The target is a Cyclophilin TM1367-like domain-containing protein from Hyphomicrobiales, possibly just one domain of it.

Target sequence: MPTNLLRSRSSTGIARTPRVAEAGFPRSVLITAGRVTIRAEVLDTPTGRRLLAALPLYSTAETWGDCVHFEVPVETGRERGARINVTPGDIGFWSEHDRVIIAFGPTPISKRREIRLPSPCNMWARSVDDVSLLKAVRPGEKVSVTVAADQAATS

Starting minibinder: SEIEREAFDAIEFMKRMHGKISKEEIFVEYLKFLKKFRKKYANDPKPPELAALVNESLNAINAQ

Predicted starting complex, target first:
């Protein structure tokens, strides 16, 4: 047997890399309120999955101290991990009132240095941008939540 | 005007209910008012200023 069976690849031997791995979870979204846009990574939670499935979403911004909130037509239950105290960058969902809520500083009911929501909310995303930019948002401004369209092969 | 009266009635309601219902409940009643208000006056150019007054009152009442 003159040759070791050729260990060489088939004639083309071209490695075709699967492309699917680049589109996995978590997904990113853009939240625009008026002139402010923040990017957030969606958490793998029941709330996060339901909100992603409903995109694009459109709403009207409201404010409450250092907090922007808006209604979306998405229903889900309160999760065991729901929190009433948050840190900047946490993006909540007030499941009893179908409301995305983003507190970036003290709210009117905050004590000391806490950031306190009106009720325990499901955390469904984490901002990668500085959420203090939301301080420029005024009541009545248009809101959109969309899948981040420029995610070519990153994250 | 009717739009101004409705905004001031919402403010008076929140003031009257302060201490009688929870801050969360006042906030929920504010949200109910705001949804109706924006829907009723969707074609009126005035709502932003009046909604802002009601919002400021909510913040002040919740902060007490």
């Amino acid at each position: 047997m003159p040759t070791n069976l050729l260990r060489s690849r088939s004639s083309t031997g071209i490695a075709r890399t699967p492309r699917v791995a680049e589109a996995g979870f978590p997904r990113s979204v853009l939240i625009t309120a008026g002139r402010v846009t923040i990017r957030a990574e969606v958490l793998d939670t029941p709330t996060g999955r339901r909100l992603l499935a409903a995109l694009p979403l459109y709403s009207t911004a409201e404010t409450w101290g250092d907090c922007v909130h808006f209604e979306v037509p998405v229903e889900t239950g309160r999760e065991r991990g729901a929190r009433i105290n948050v840190t900047p960058g946490d993006i909540g969902f007030w499941s009893e009132h179908d409301r995305v809520i983003i507190a970036f500083g003290p709210t009117p009911i905050s004590k000391r240095r806490e950031i306190r929501l009106p009720s325990p909310c499901n955390m469904w995303a984490r901002s990668v941008d500085d959420v203090s930019l939301l301080k420029a948002v005024r009541p009545g401004e248009k809101v959109s939540v969309t899948v981040a369209a420029d995610q070519a092969a990153t994250s | 005007s009717e739009i101004e009266r409705e905004a001031f009635d919402a403010i008076e309601f929140m003031k009257r209910m302060h201490g009688k219902i929870s801050k969360e409940e006042i906030f929920v009643e504010y949200l109910k008012f705001l949804k109706k208000f924006r829907k009723k006056y969707a074609n009126d150019p005035k709502p932003p200023e009046l909604a802002a007054l009601v919002n400021e009152s909510l913040n002040a009442i919740n902060a007490q």

Every structure and effect we discuss comes from a prediction model, and real binding may differ.

## Candidate 1: F27Y/L34A

We begin on the binder's second helix with F27Y/L34A. F27 rests against the target's W64, H69, W94 and P118, while L34 leans on the target's E62.

Binding under this pair is predicted to be badly impaired. The binder shifts, and the tyrosine hydrogen-bonds to H69 but leaves P118, while the alanine hardly reaches E62. The added hydroxyl may fit this aromatic patch poorly, or the shorter side chain may cost packing. We keep the starting design as the running best.

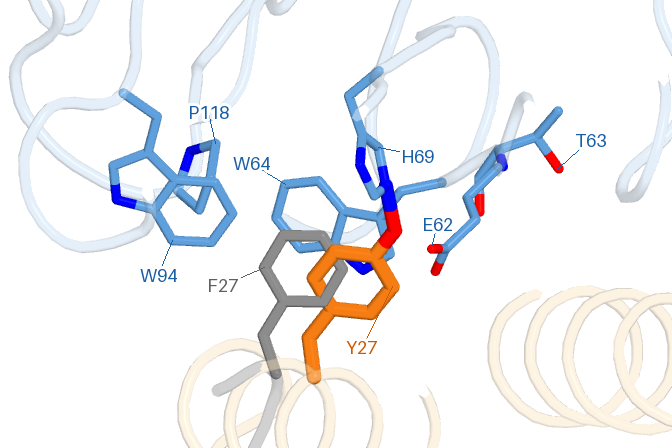
F27Y, with the old side chain gray, the new one orange, and target residues including W64, H69, W94 and P118 blue. Here and below, any dashes link polar atoms that lie close in one sampled model; the description keeps to bonds found in a majority of the models.

## Candidate 2: L58I/A63Q

On the third helix, we try L58I/A63Q. The binder's L58 sits against the target's W64, and its A63 just brushes the target's P108.

Predicted binding deteriorates sharply versus the running best. Neither new residue holds a steady contact. Isoleucine branches closer to the backbone than leucine, which may spoil the fit, though the glutamine could share the blame.

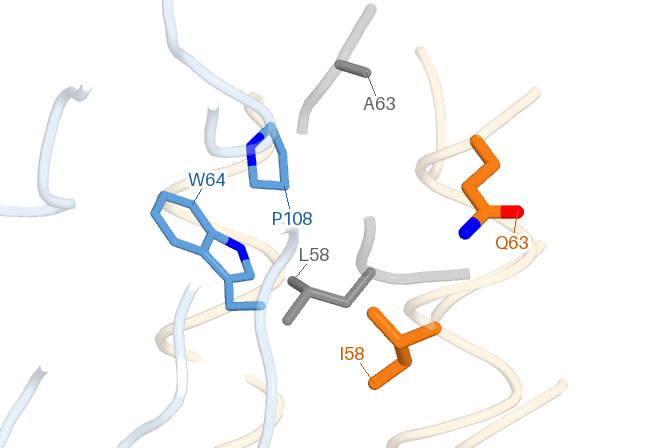
L58I/A63Q beside the target's W64 and P108.

## Candidate 3: L58Y

L58Y replaces that same binder leucine, the one against the target's W64, with a large aromatic.

This one is probably far looser than the running best. The model cannot place the binder with confidence, so we have no new contacts to read. Perhaps the space beside W64 is too small for a tyrosine ring.

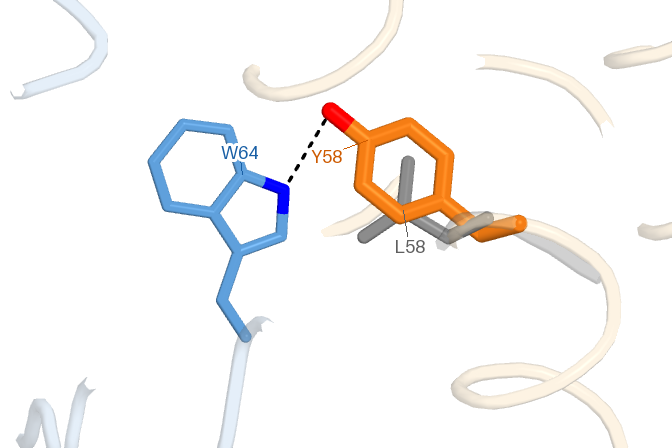
L58Y near the target's W64.

## Candidate 4: N62S

A helical turn further on comes N62S. The binder's N62 hydrogen-bonds to the target's W64 and touches the target's I109.

Binding under N62S is expected to be impaired. Serine gives up both partners and settles against the target's P108. It is polar, like asparagine, but is probably too short to reach the tryptophan.

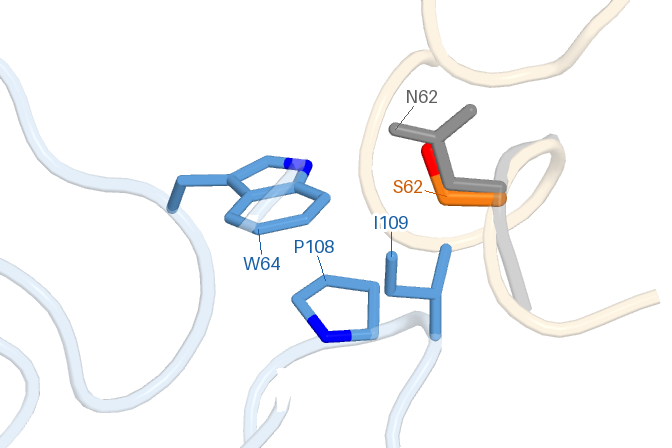
N62S with the target's W64, P108 and I109.

## Candidate 5: V28T/R38Y

Back on the second helix, we have V28T/R38Y. The binder's V28 packs against the target's W94 and H97, and its R38 forms a salt bridge with the target's E62.

Predicted binding holds steady versus the running best. Threonine makes no lasting contact, and tyrosine only grazes the target's T60 and E62. New contacts may compensate: the binder's Y30 hydrogen-bonds to E62, and its L31 reaches H97. So the salt bridge looks dispensable here, but with no gain we leave the pair behind.

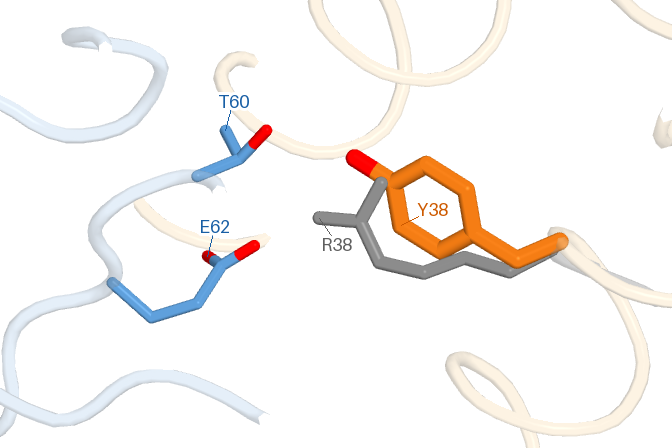
R38Y by the target's T60 and E62, with the old binder overlaid on the new pose.

## Candidate 6: V28L/N55F

V28L/N55F enlarges a residue on each contacting helix. V28 is the binder's valine against the target's W94 and H97, and N55 hydrogen-bonds to the backbone of the target's T63.

The pair is probably much looser than the running best, and no reliable pose emerges. Phenylalanine cannot make that hydrogen bond, and either larger side chain might crowd the interface.

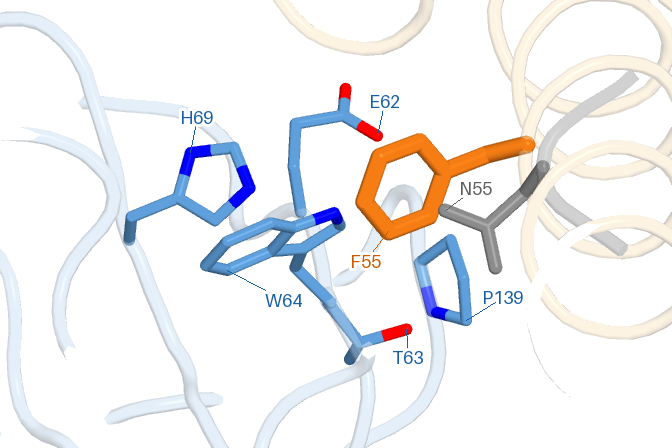
N55F among the target's E62, T63, W64, H69 and P139.

## Candidate 7: R38K/N62L

Now take R38K/N62L. The binder's R38 pairs with the target's E62, while the binder's N62 touches the target's I109 and hydrogen-bonds to W64.

Binding under these mutations is predicted to be preserved. Lysine keeps the salt bridge, and leucine lies against the target's W64 and P108 without a hydrogen bond. Both mutations could be neutral, or they could cancel. The running best stays as it is.

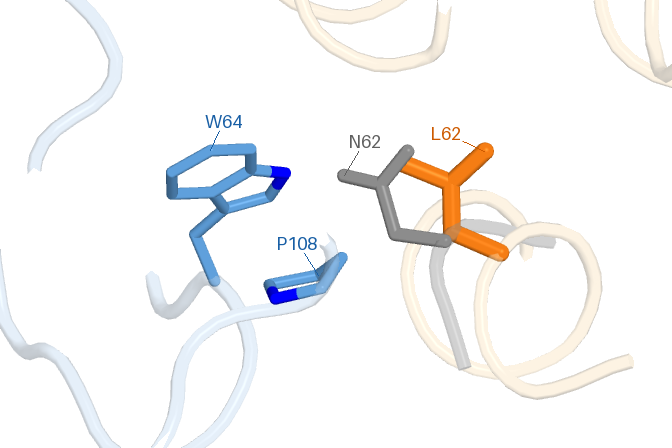
N62L against the target's W64 and P108, with the old binder superimposed on the new pose.

## Candidate 8: N62L

Here is N62L alone, again replacing the binder's asparagine that meets the target's W64 and I109.

Computed binding deteriorates steeply versus the running best. Leucine now touches only W64. As with serine, the lost hydrogen bond is a plausible cost in this design, and the result suggests that R38K was offsetting it in the pair.

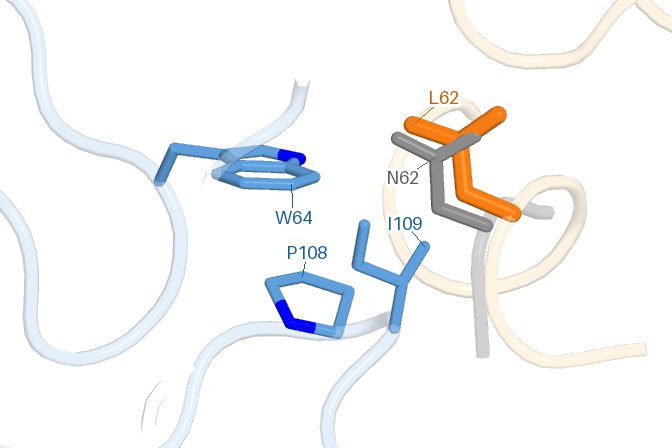
N62L near the target's W64, P108 and I109.

## Candidate 9: R38K

R38K alone exchanges one positive side chain for another in the binder's salt bridge to the target's E62.

This is probably tighter than the running best. The bridge survives, and contacts rearrange elsewhere: the binder's K23 moves from the target's I109 to P108, its E24 trades a hydrogen bond to S119 for packing on I109, and its A52 meets P139. The shorter lysine may let the helices seat better, although the bridge itself does not explain the gain. We carry R38K forward.

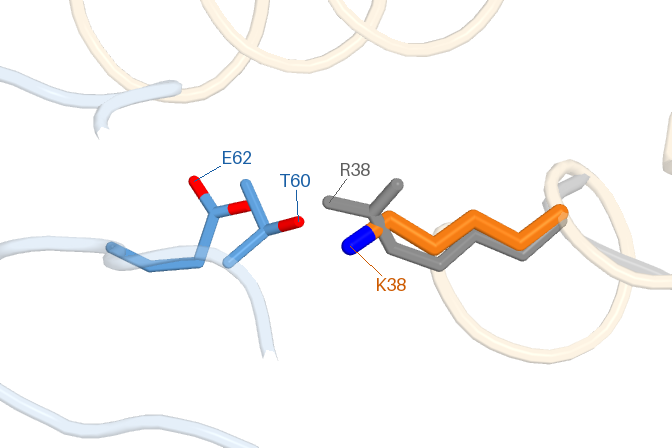
R38K by the target's T60 and E62, with the old binder laid over the new pose.

## Candidate 10: Y30T/A51R

Next is Y30T/A51R. In the running best, the binder's Y30 hydrogen-bonds to the target's E62, which the binder's A51 scarcely touches.

Binding under this pair is expected to be severely impaired. Threonine loses steady contact, and arginine merely skims the target's T60 and E62. A positive charge near a glutamate does not guarantee a salt bridge. The missing tyrosine is a likely cost, but we cannot separate the mutations.

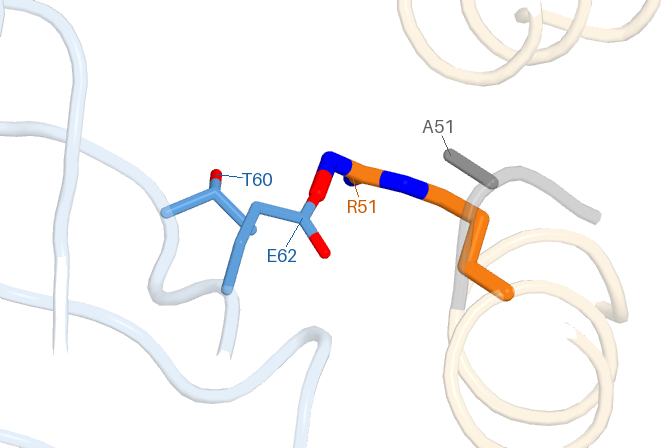
A51R near the target's T60 and E62.

## Candidate 11: F27V/Y30K

F27V/Y30K replaces two binder aromatics: F27, against the target's W64, H69, W94 and P118, and Y30, hydrogen-bonded to the target's E62.

Predicted binding falls far below the running best, and the model finds no convincing placement. Valine probably cannot cover the surface a phenyl ring does, and lysine may be a poor substitute for the tyrosine.

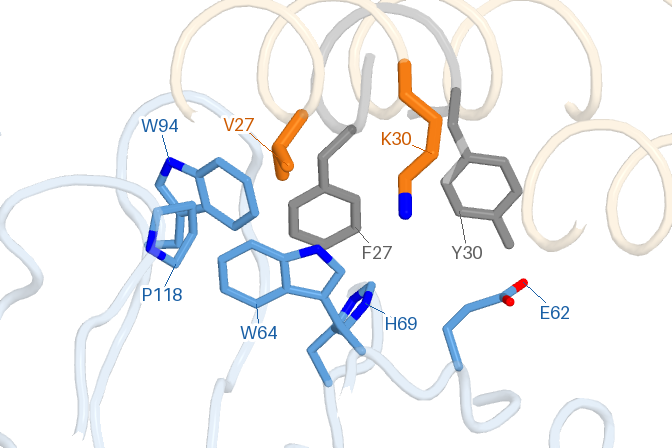
F27V/Y30K with the target's E62, W64, H69, W94 and P118.

## Candidate 12: N62D

With N62D we return to the binder's N62, which in the current running best simply rests on the target's P108.

The result is probably indistinguishable from the running best. Aspartate keeps P108 and accepts a hydrogen bond from the target's W64. That bond brings no net benefit, perhaps because partly burying a charge has its own price. We keep asparagine.

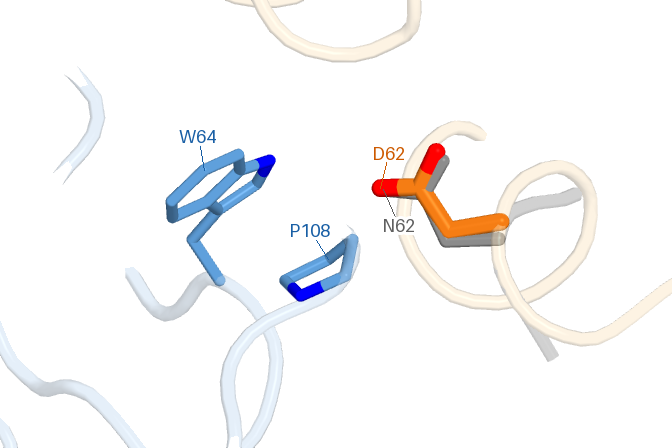
N62D beside the target's W64 and P108.

## Candidate 13: P47L/A52V

P47L/A52V alters the early part of the third helix. The binder's P47 has no stable contact with the target, and its A52 touches the target's P139.

Binding under this pair is predicted to be improved. Leucine also stays off the target, while valine remains on P139. Valine may cover that proline ring more fully, and leucine may alter how the helix begins, but neither is tested alone. Both join R38K in the running best.

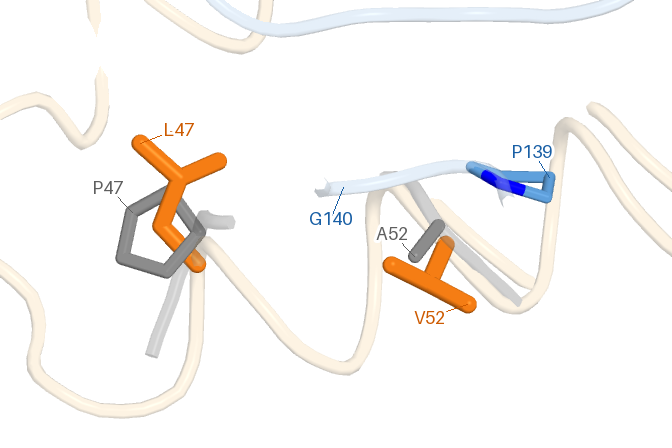
P47L/A52V with the target's P139 and G140.

## Candidate 14: E24I

E24I sits near the start of the second helix, where the binder's E24 lies along the target's I109 and P118.

Modelled binding holds steady versus the running best. Isoleucine keeps I109 and lets go of P118. The charge seems unnecessary, yet a hydrophobic replacement earns nothing, so the glutamate stays.

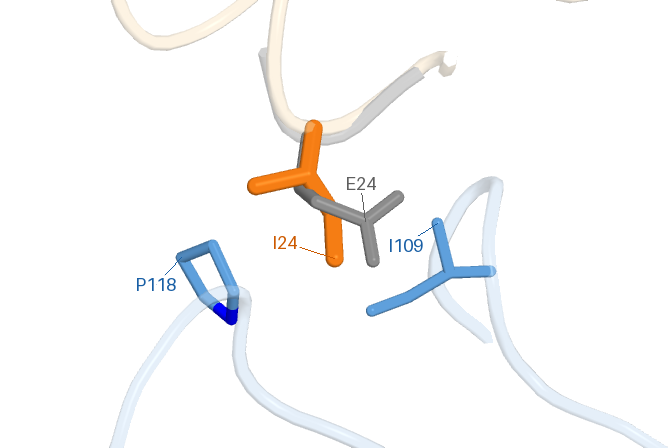
E24I beside the target's I109 and P118.

## Candidate 15: K38L/N62H

K38L/N62H changes the binder's K38, salt-bridged to the target's E62, and the binder's N62, resting on the target's P108.

This is probably looser than the running best. Leucine barely reaches E62, while histidine hydrogen-bonds to the target's W64 and packs against it and I109. Losing lysine may undo its earlier benefit, though candidate 5 tolerated a missing bridge, and histidine's bulk could also matter.

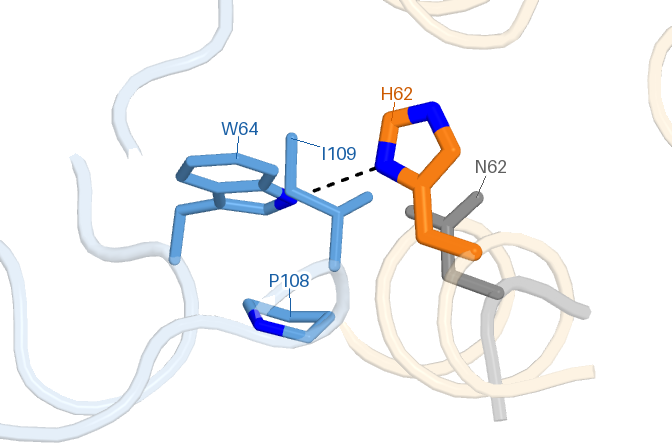
N62H with the target's W64, P108 and I109, the old binder overlaid on the new pose.

## Candidate 16: L31P/K35N

In the middle of the second helix comes L31P/K35N. The binder's L31 nestles against the target's W94, H97 and R99, and its K35 forms a salt bridge with the target's E71.

Binding under this pair is expected to be heavily impaired, with no trustworthy pose. Proline lacks the backbone hydrogen a helix needs and probably distorts it, while asparagine removes the charge facing E71. Either could contribute.

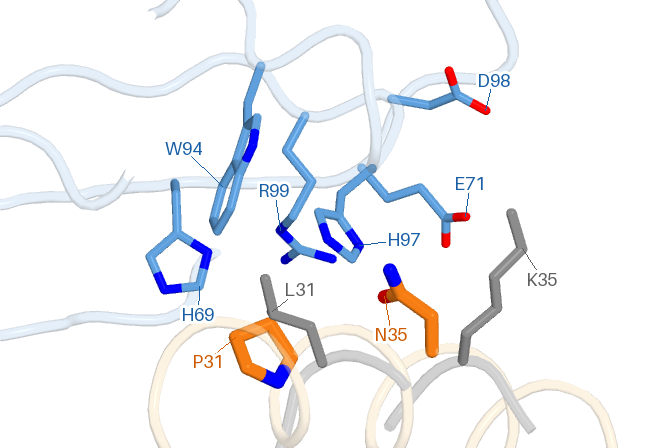
L31P/K35N laid onto the earlier design's pose, near the target's E71, W94, H97 and R99.

## Candidate 17: K23I

K23I replaces the binder's lysine that lies against the target's P108.

Predicted binding deteriorates versus the running best. Isoleucine touches the target's I109 instead, and the third helix gains hydrogen bonds to the target's T63, so the contacts do not readily explain the decline. A long, flexible side chain may suit this loop better.

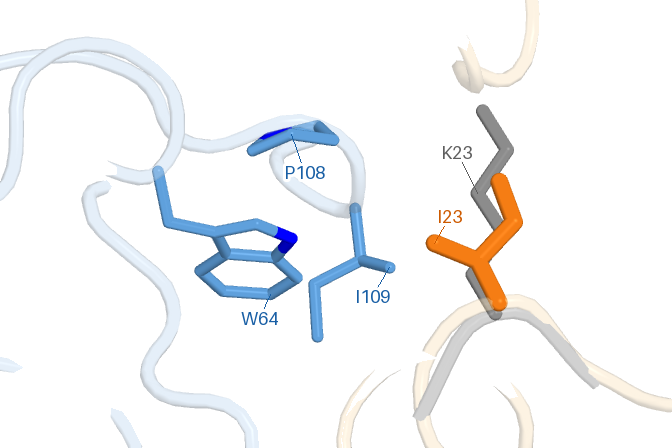
K23I near the target's W64, P108 and I109, with the old binder superimposed on the new pose.

## Candidate 18: N62Q

N62Q lengthens the binder's asparagine on the target's P108 by one carbon.

It is probably no tighter or looser than the running best. Glutamine retains P108 and hydrogen-bonds to the target's W64, and the binder's N59 gains bonds to the target's backbone. As with aspartate, extra hydrogen bonding brings no predicted advantage, and we keep asparagine.

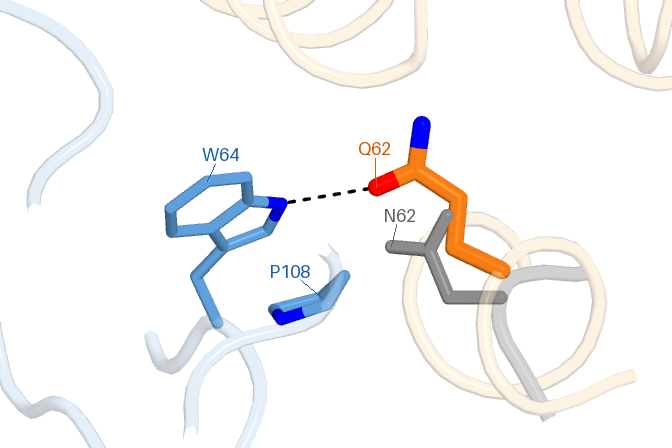
N62Q beside the target's W64 and P108.

## What this target wants

The best design overall is candidate 13, carrying R38K/P47L/A52V. It has a confidently modelled interface and is predicted to bind far better than the start.

Final sequence: SEIEREAFDAIEFMKRMHGKISKEEIFVEYLKFLKKFKKKYANDPKLPELAVLVNESLNAINAQ

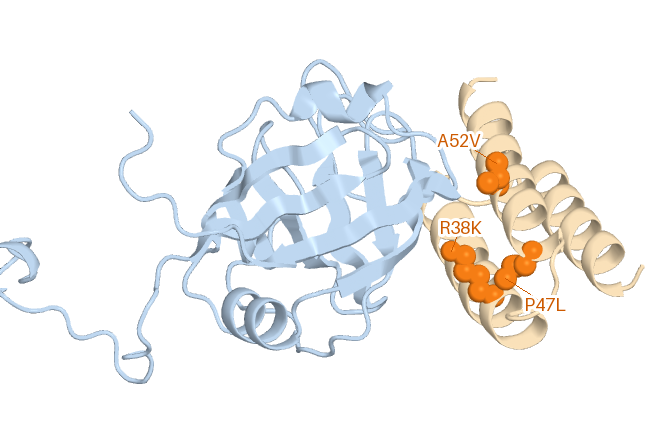
The final complex, with the target pale blue, the binder pale orange and the side chains changed from the start as orange spheres.

The predictions favor a hydrophobic center on the binder's second helix, with F27 against the target's W64, H69, W94 and P118, and L31 against W94, H97 and R99. Alongside it, the binder's Y30 and K38 meet the target's E62, and its K35 meets E71. Much of this evidence comes from paired mutations, but lysine over arginine at 38 stands on its own.

On the third helix, they favor valine on the target's P139, together with leucine at binder position 47, and they retain the polar N55 and N59 facing the target's T63. Binder position 62 does best with a medium-sized polar side chain: asparagine, aspartate or glutamine.

The models argue against proline in the middle of the second helix, replacing the binder's F27, Y30 or L58, serine or leucine at 62, and isoleucine at 23. Here a new hydrogen bond or a greasier side chain is often not enough to improve predicted binding, and the gains come from modest mutations that leave the central packing in place.